The target is a probable bacterial nicotinate-nucleotide adenylyltransferase.

Target sequence: MLDELLKEDIKSLGIMGGTFDPIHNGHLVTAQAAAYQYDLDQVIFVPSANPPHKTEQKITNAEDRYIMVMLATMNNHKFNVSRIELEREGPSYTIDTVRVFKELLGEVDIYFITGADAILEIFTWKKAHQILKECKFIAATRPGYSLSKLKDGIYEKYRNQIFQLEIPGLAISSTDIRQRVQNKRPIKYQLPSAVEAYIKKRRLYLDT

Starting minibinder sequence: MSPDDKILLEAVKTIINKFVERVRKAGVYNAGVEAQRKQLLKDAERILPTNENLEEALAYLEREMRKLAQ

Folding the sequences together gives this model.
């Protein structure tokens, strides 16, 4: 949808991937901090379509997850959301998403924004070495965590592509939010009010 | 209109205006885009408070917004 409109002169782009079931303030704080510290022109949120393997737990309809991201990011001029992984047939890999945005935007620095734990697992991603050559990574960490404690190997080889970002240690998770809704506990302030209103009106995460 | 409906309506109006701003920055803004912006805002006010299928209503509005980029 809006991907064609990103062709304005963008030199640096953050990609925030995730299931976003739902998106919450932990995601937004991370994206905002990344955009500020690394002077990103835009951060694009990219909801995932499906897990790459058989579904073990039911995830919320992709359209609902996309809408919640759109509602969560509407008030930030640097934030956008893309359907690119939702419209892709078959398994969806990060390298394919990065390459599409390079094709759309030309010469752009792409920073994939992820949690520090995901960086530790990056070597299991399809074509891990290739994606580390093609984009930079922003590894969001809680206070006191340091990537320099990682062993050598791929981290040492690609450390110039991996950038650390310290964010507040907010104990907010989509799993906890879903449990709170199921148990009729409050979720206010853990995500934007429009997302909360959407969850209520759509009756998401209820055991009915 | 419920408080949740008011919140969602204001959010959708914000999204429409944000999208129109993107169209304007891309250099494709014209009087037709402004007329469509006004129509989208009216459609949102009509559709969102009464539509049981909020997902479908927002998908419709997004499709109409995509036409602004053409």
């Amino acid at each position: 949808m809006l991907d064609e409109l990103l062709k304005e002169d963008i030199k640096s782009l953050g990609i925030m991937g995730g299931t976003f079931d739902p998106i919450h303030n932990g995601h937004l704080v991370t994206a905002q901090a990344a955009a500020y510290q690394y002077d990103l022109d835009q951060v694009i949120f990219v909801p995932s379509a499906n897990p790459p393997h058989k579904t073990e737990q039911k995830i919320t309809n992709a359209e609902d997850r996309y809408i919640m991201v759109m509602l969560a990011t509407m008030n930030n001029h640097k934030f956008n959301v893309s359907r690119i992984e939702l419209e892709r047939e078959g398994p969806s890999y990060t390298i394919d998403t990065v390459r599409v945005f390079k094709e759309l935007l030309g010469e752009v620095d792409i920073y994939f924004i992820t949690g520090a734990d995901a960086i530790l697992e990056i070597f299991t991603w399809k074509k891990a070495h290739q994606i580390l050559k093609e984009c930079k990574f922003i590894a969001a960490t809680r206070p006191g965590y340091s990537l320099s404690k990682l062993k050598d190997g791929i981290y040492e080889k690609y450390r110039n592509q991996i950038f650390q970002l310290e964010i507040p240690g907010l104990a907010i998770s989509s799993t906890d939010i879903r449990q709170r809704v199921q148990n009729k506990r409050p979720i206010k302030y853990q995500l934007p009010s429009a997302v909360e209103a959407y969850i209520k009106k759509r009756r998401l995460y209820l055991d009915t | 209109m419920s408080p949740d409906d008011k919140i969602l309506l204001e959010a959708v109006k914000t999204i429409i205006n944000k999208f129109v701003e993107r169209v304007r920055k891309a250099g494709v803004y014209n009087a037709g885009v402004e007329a469509q912006r006004k129509q989208l805002l009216k459609d949102a006010e009509r559709i969102l408070p009464t539509n049981e299928n909020l997902e479908e209503a927002l998908a419709y509005l997004e499709r109409e917004m995509r036409k602004l980029a053409q």

All structures and binding effects described here are computed predictions, not measurements.

How does the starting binder respond to F19W in helix 1 together with V33I in helix 2?

Prediction: The pair is helpful. Binder Phe19 lies against target Met1, Leu2 and Leu5, whereas the larger Trp19 keeps only Leu5. Position 33 has no lasting target contact as either valine or isoleucine. These contacts do not explain the gain, and neither mutation can be credited alone. Both are carried forward in the best design so far.

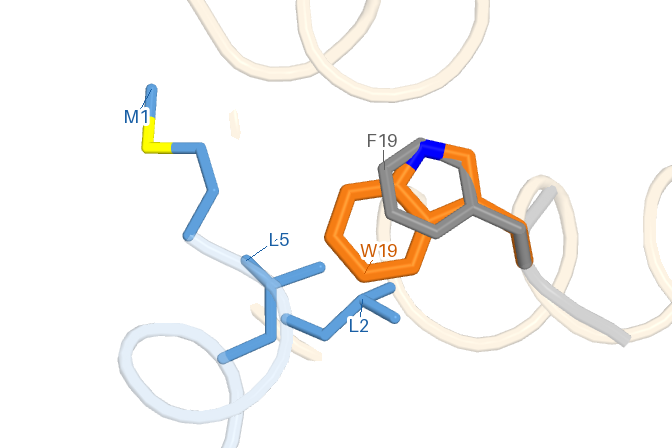
F19W near target Met1, Leu2 and Leu5, with the old side chain gray, the new one orange and target residues blue. In every panel, a dashed line is a polar contact in that particular model; the text goes by what most predictions agree on, which may be fewer bonds.

What happens when that design receives D43S in helix 2 and A59E in helix 3?

Prediction: Together they are harmful, and neither is kept. Binder position 43 stays off the interface. Ala59 only grazes target Glu63 and Ile67, while Glu59 rests against Glu63, bringing two negative charges together. Repulsion is plausible, but this mutant cannot separate the two mutations.

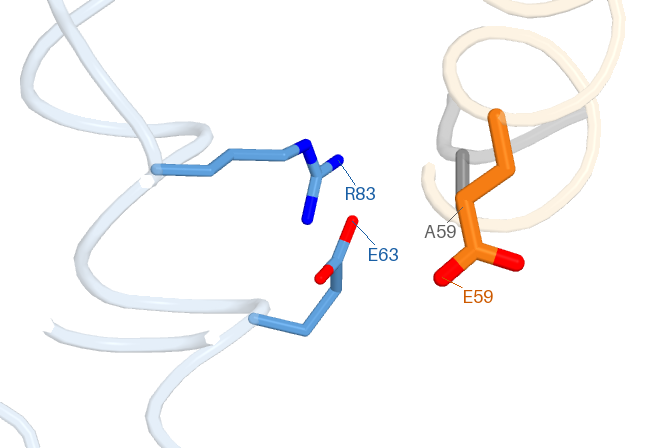
A59E near target Glu63 and Arg83.

What is the effect of combining I15L and R22H in helix 1?

Prediction: The effect is harmful, so both are dropped. Binder Ile15 covers target Leu71 and Met74, and leucine shifts to Met70 and Met74. Binder Arg22 hydrogen-bonds to target Asn80, whereas the shorter histidine loses that bond and leans on target Glu4. Either the altered hydrophobic fit or the missing bond could be responsible.

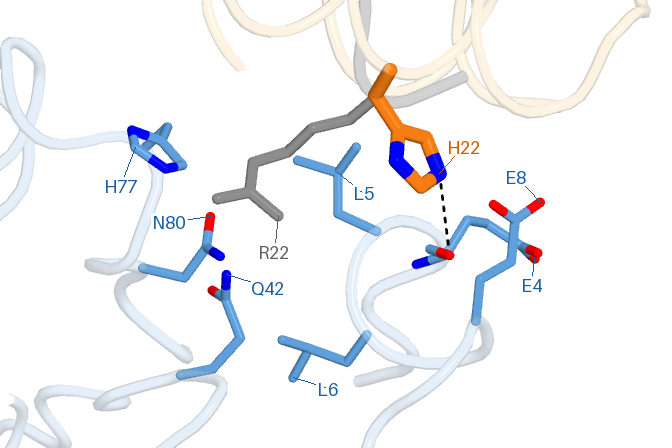
R22H with target residues including Glu4, His77 and Asn80.

How does D43S fare by itself?

Prediction: It is harmful and is discarded. Neither aspartate nor serine holds a target contact here, so the effect is presumably indirect. Elsewhere, binder Leu58 leaves target Tyr198, although binder Trp19 gains target Met70 and binder Arg66 forms a salt bridge with target Glu87. The earlier loss with D43S and A59E therefore cannot be pinned on charge repulsion.

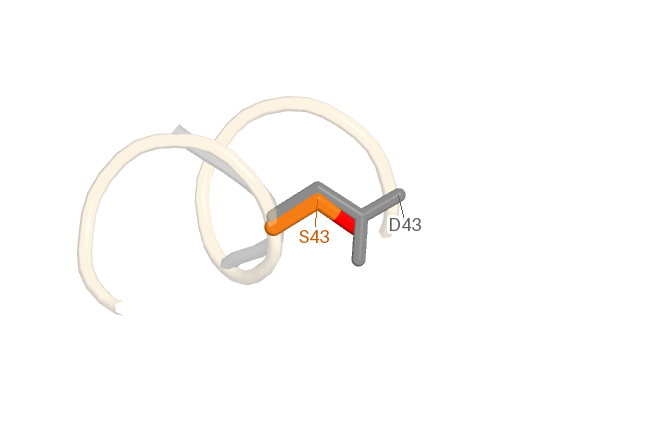
D43S, with no target residue near enough to draw.

What follows from A11V in helix 1 plus R66Y in helix 3?

Prediction: This combination is very harmful and is not retained. Beforehand, binder Ala11 sits lightly against target Leu71 and Ala194, and binder Arg66 skims target Met1 and Tyr66. The mutant cannot be placed reliably on the target, so its contacts are unknown. Branched valine might crowd a space suited to alanine, but the new tyrosine could equally be the cause.

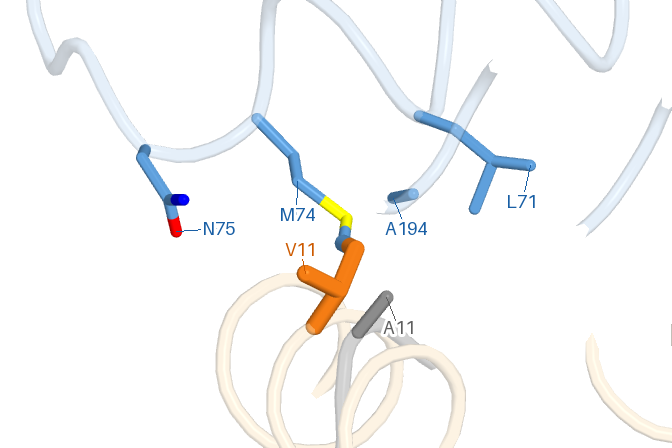
A11V among target Leu71, Met74, Asn75 and Ala194.

Suppose the binder takes N53R in a loop and E55G in helix 3. What results?

Prediction: The result is harmful, leaving the best design so far unchanged. Binder Asn53 brushes target Arg202, while Arg53 finds no regular partner. Binder Glu55 forms a salt bridge with Arg202 and packs against target Glu63 and Ile67; glycine leaves only faint contacts. Binder Leu54 and Leu58 also lose target Arg202 and Tyr198, respectively. Glycine may cost both packing and helix stability, though its share is not isolated.

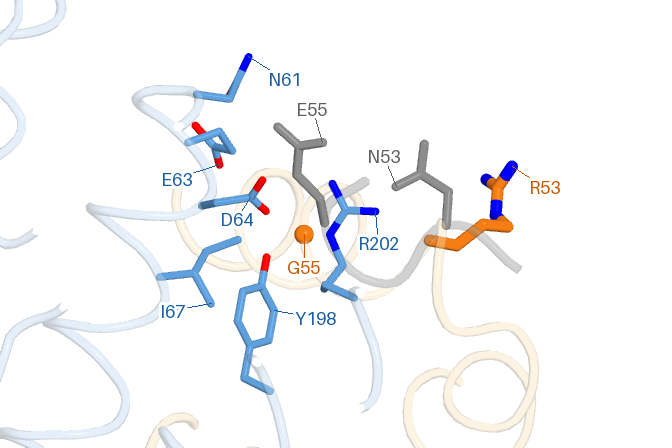
E55G and N53R near target Glu63, Ile67, Tyr198 and Arg202.

What about E55Q, paired with Q70N at the binder's C terminus?

Prediction: These mutations are harmless, leaving the design about level, and are not adopted. Binder Gln55 gives up the salt bridge but still packs against target Glu63 and Ile67. It also hydrogen-bonds to target Asn61 and Asp64, where glutamate had placed a like charge near Asp64. These gains may offset the lost bridge. Binder position 70 remains unengaged.

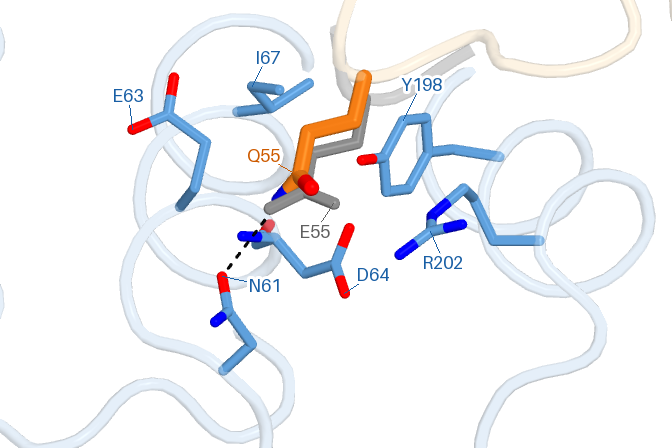
E55Q beside target Asn61, Glu63, Asp64, Ile67 and Arg202.

What does R66A in helix 3 do?

Prediction: The mutation is harmful, so arginine stays. Binder Arg66 has only glancing contact with target Met1 and Tyr66, and alanine actually settles against Met1, so local contacts explain little. Farther away, binder Leu54 loses target Arg202 and binder Leu58 loses target Tyr198, suggesting a less favorable seating of the helix.

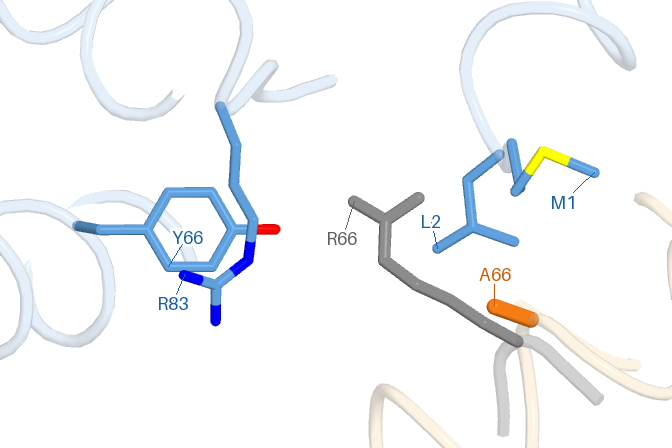
R66A near target Met1, Leu2, Tyr66 and Arg83.

How does a mutant with R22A in helix 1 and E62H in helix 3 compare?

Prediction: The double change is harmful and is set aside. Binder Ala22 cannot make arginine's hydrogen bond to target Asn80. Binder Glu62 hydrogen-bonds to target Tyr66 and forms a salt bridge with target Arg83, but histidine, usually uncharged, hardly engages either. Polar links disappear at both sites, and either loss could matter.

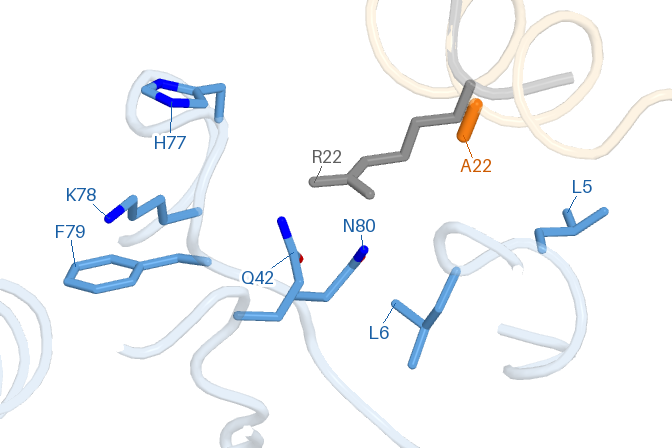
R22A with target residues including Leu5, His77, Phe79 and Asn80.

What comes of D5S in helix 1 alongside L58V in helix 3?

Prediction: The outcome is strongly harmful, and both are rejected. Binder Ser5 replaces aspartate's salt bridge to target Lys201 with a hydrogen bond. Binder Leu58 spans target Ile67 and Tyr198, while the shorter valine touches Ile67 and Met70 and misses the aromatic ring. Lost charge pairing, reduced reach and valine's lower helix preference are all possible contributors.

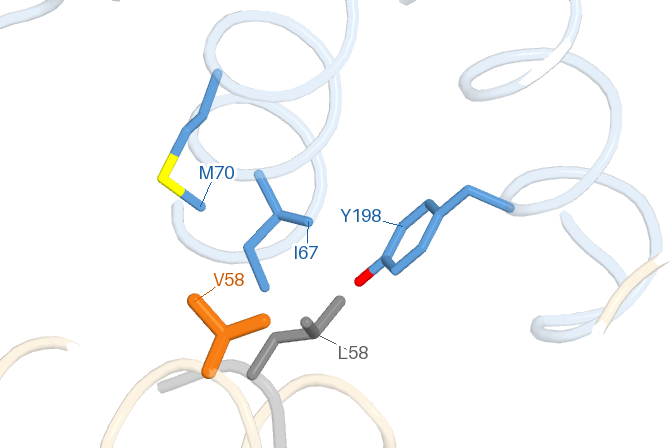
L58V beside target Ile67, Met70 and Tyr198.

What happens with E62D, which keeps the charge on a shorter side chain?

Prediction: The shortening is harmful, and glutamate remains. Binder Asp62 preserves the hydrogen bond to target Tyr66 and the salt bridge to target Arg83, and adds packing against target Met70. However, binder Arg63 now lies near the similarly positive Arg83. One inference is that aspartate keeps its partners only through a less favorable geometry.

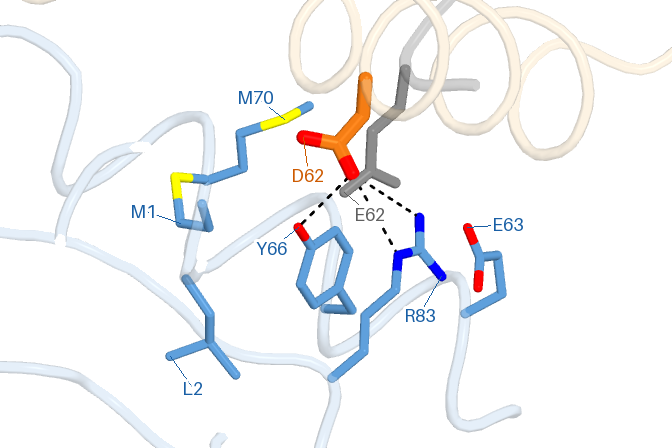
E62D near target Glu63, Tyr66, Met70 and Arg83.

How does Q70M at the C terminus affect the design?

Prediction: It is harmful and is not carried forward. Neither glutamine nor the more hydrophobic methionine contacts the target consistently, so the interface offers no explanation.

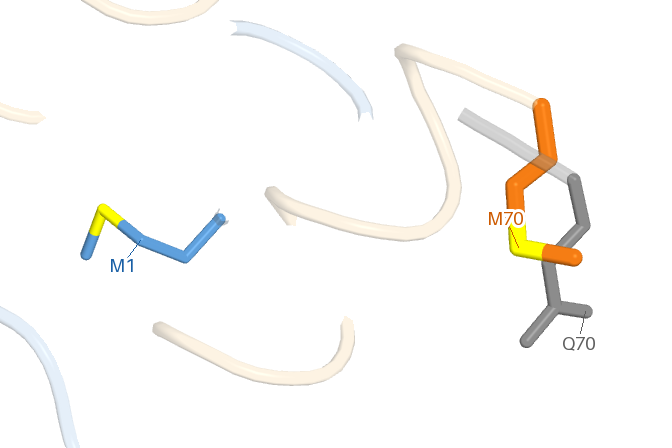
Q70M shown with target Met1.

What is the consequence of R22F in helix 1?

Prediction: This single mutation is very harmful, so Arg22 is retained. Arginine's hydrogen bond to target Asn80 vanishes, and phenylalanine establishes no stable contact in return. The site appears to favor a long hydrogen-bond donor, a reading consistent with the histidine and alanine double mutants.

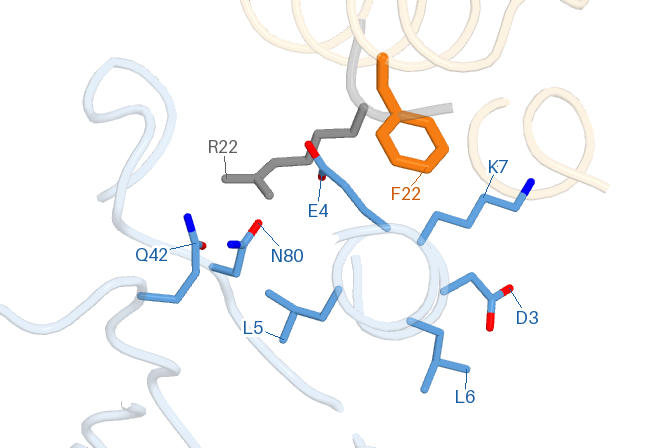
R22F with target residues including Glu4, Leu5, Gln42 and Asn80.

Where do K25H in helix 1 and R66M in helix 3 leave the binder?

Prediction: They are harmful as a pair, and neither stays. Binder position 25 only brushes target Glu8, before and after. Binder Met66 gains hydrophobic contact with target Met1 and Leu2, but binder Leu54 and Leu58 lose target Arg202 and Tyr198, as they do with R66A. New packing at one end of the helix may not repay losses at the other, though K25H could also contribute.

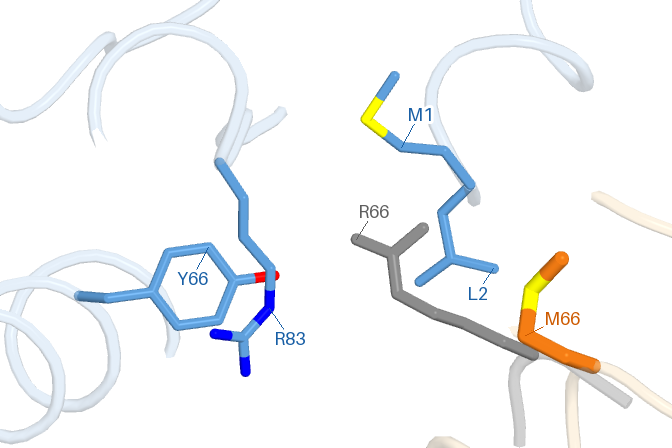
R66M near target Met1, Leu2, Tyr66 and Arg83.

What is the consequence of K18R in helix 1?

Prediction: The mutation is very helpful and is kept. In the best design so far, binder Lys18 only grazes target Met74. Arginine lies against target Asn75 and hydrogen-bonds to its backbone. Binder Arg66 also gains hydrogen bonds to target Asn80 and the backbone of Val81, although binder Leu8 loses target Lys201. Since the charge is unchanged, the benefit probably reflects arginine's reach and hydrogen-bonding geometry, along with the accompanying rearrangement.

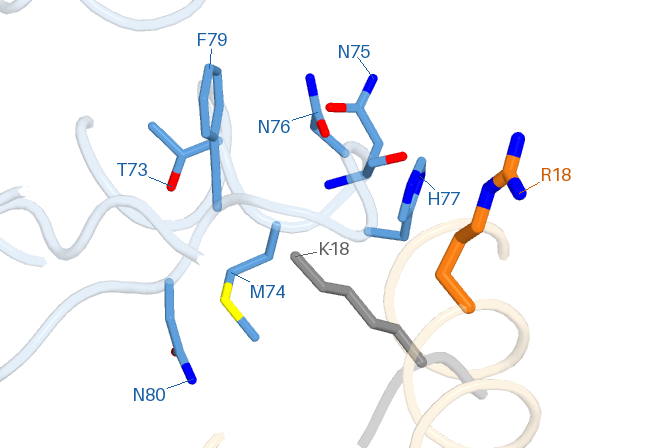
K18R with target residues including Met74, Asn75, Asn76 and Asn80.

The best design overall carries K18R, F19W and V33I, and is predicted to be far better than the starting binder.

Final sequence: MSPDDKILLEAVKTIINRWVERVRKAGVYNAGIEAQRKQLLKDAERILPTNENLEEALAYLEREMRKLAQ

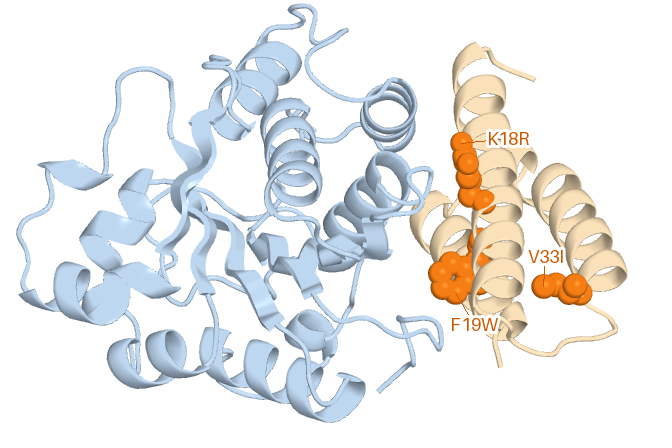
The final complex, with the target pale blue, the binder pale orange and the K18R, F19W and V33I side chains as orange spheres.

The predictions favor a binder whose helices 1 and 3 present a hydrophobic center bordered by long polar side chains. In that center, binder Ile7 and Leu8 cover the target helix around Ala194, Ala197 and Tyr198, binder Ile15 meets target Met70, Leu71 and Met74, and binder Trp19 also meets Met74. Binder Leu54 and Leu58 rest on target Tyr198, and loss of the Leu58 contact recurs among mutants predicted to be harmful.

Around the center, the models favor arginine at binder positions 18, 22 and 66, donating hydrogen bonds, mostly to backbone, along the target stretch from Asn75 to Val81. Binder position 62 prefers glutamate to aspartate opposite target Tyr66 and Arg83, and binder Asp5 pairs with target Lys201. Position 55 appears to accept either glutamate or glutamine.

The clearest things to avoid are phenylalanine at binder position 22 and shorter side chains at 62 or 66. Glycine at 55, valine at 11 or 58, and glutamate at 59 are suspect, but appear only in double mutants. Positions outside the interface also call for care, since D43S and Q70M are each predicted to be harmful.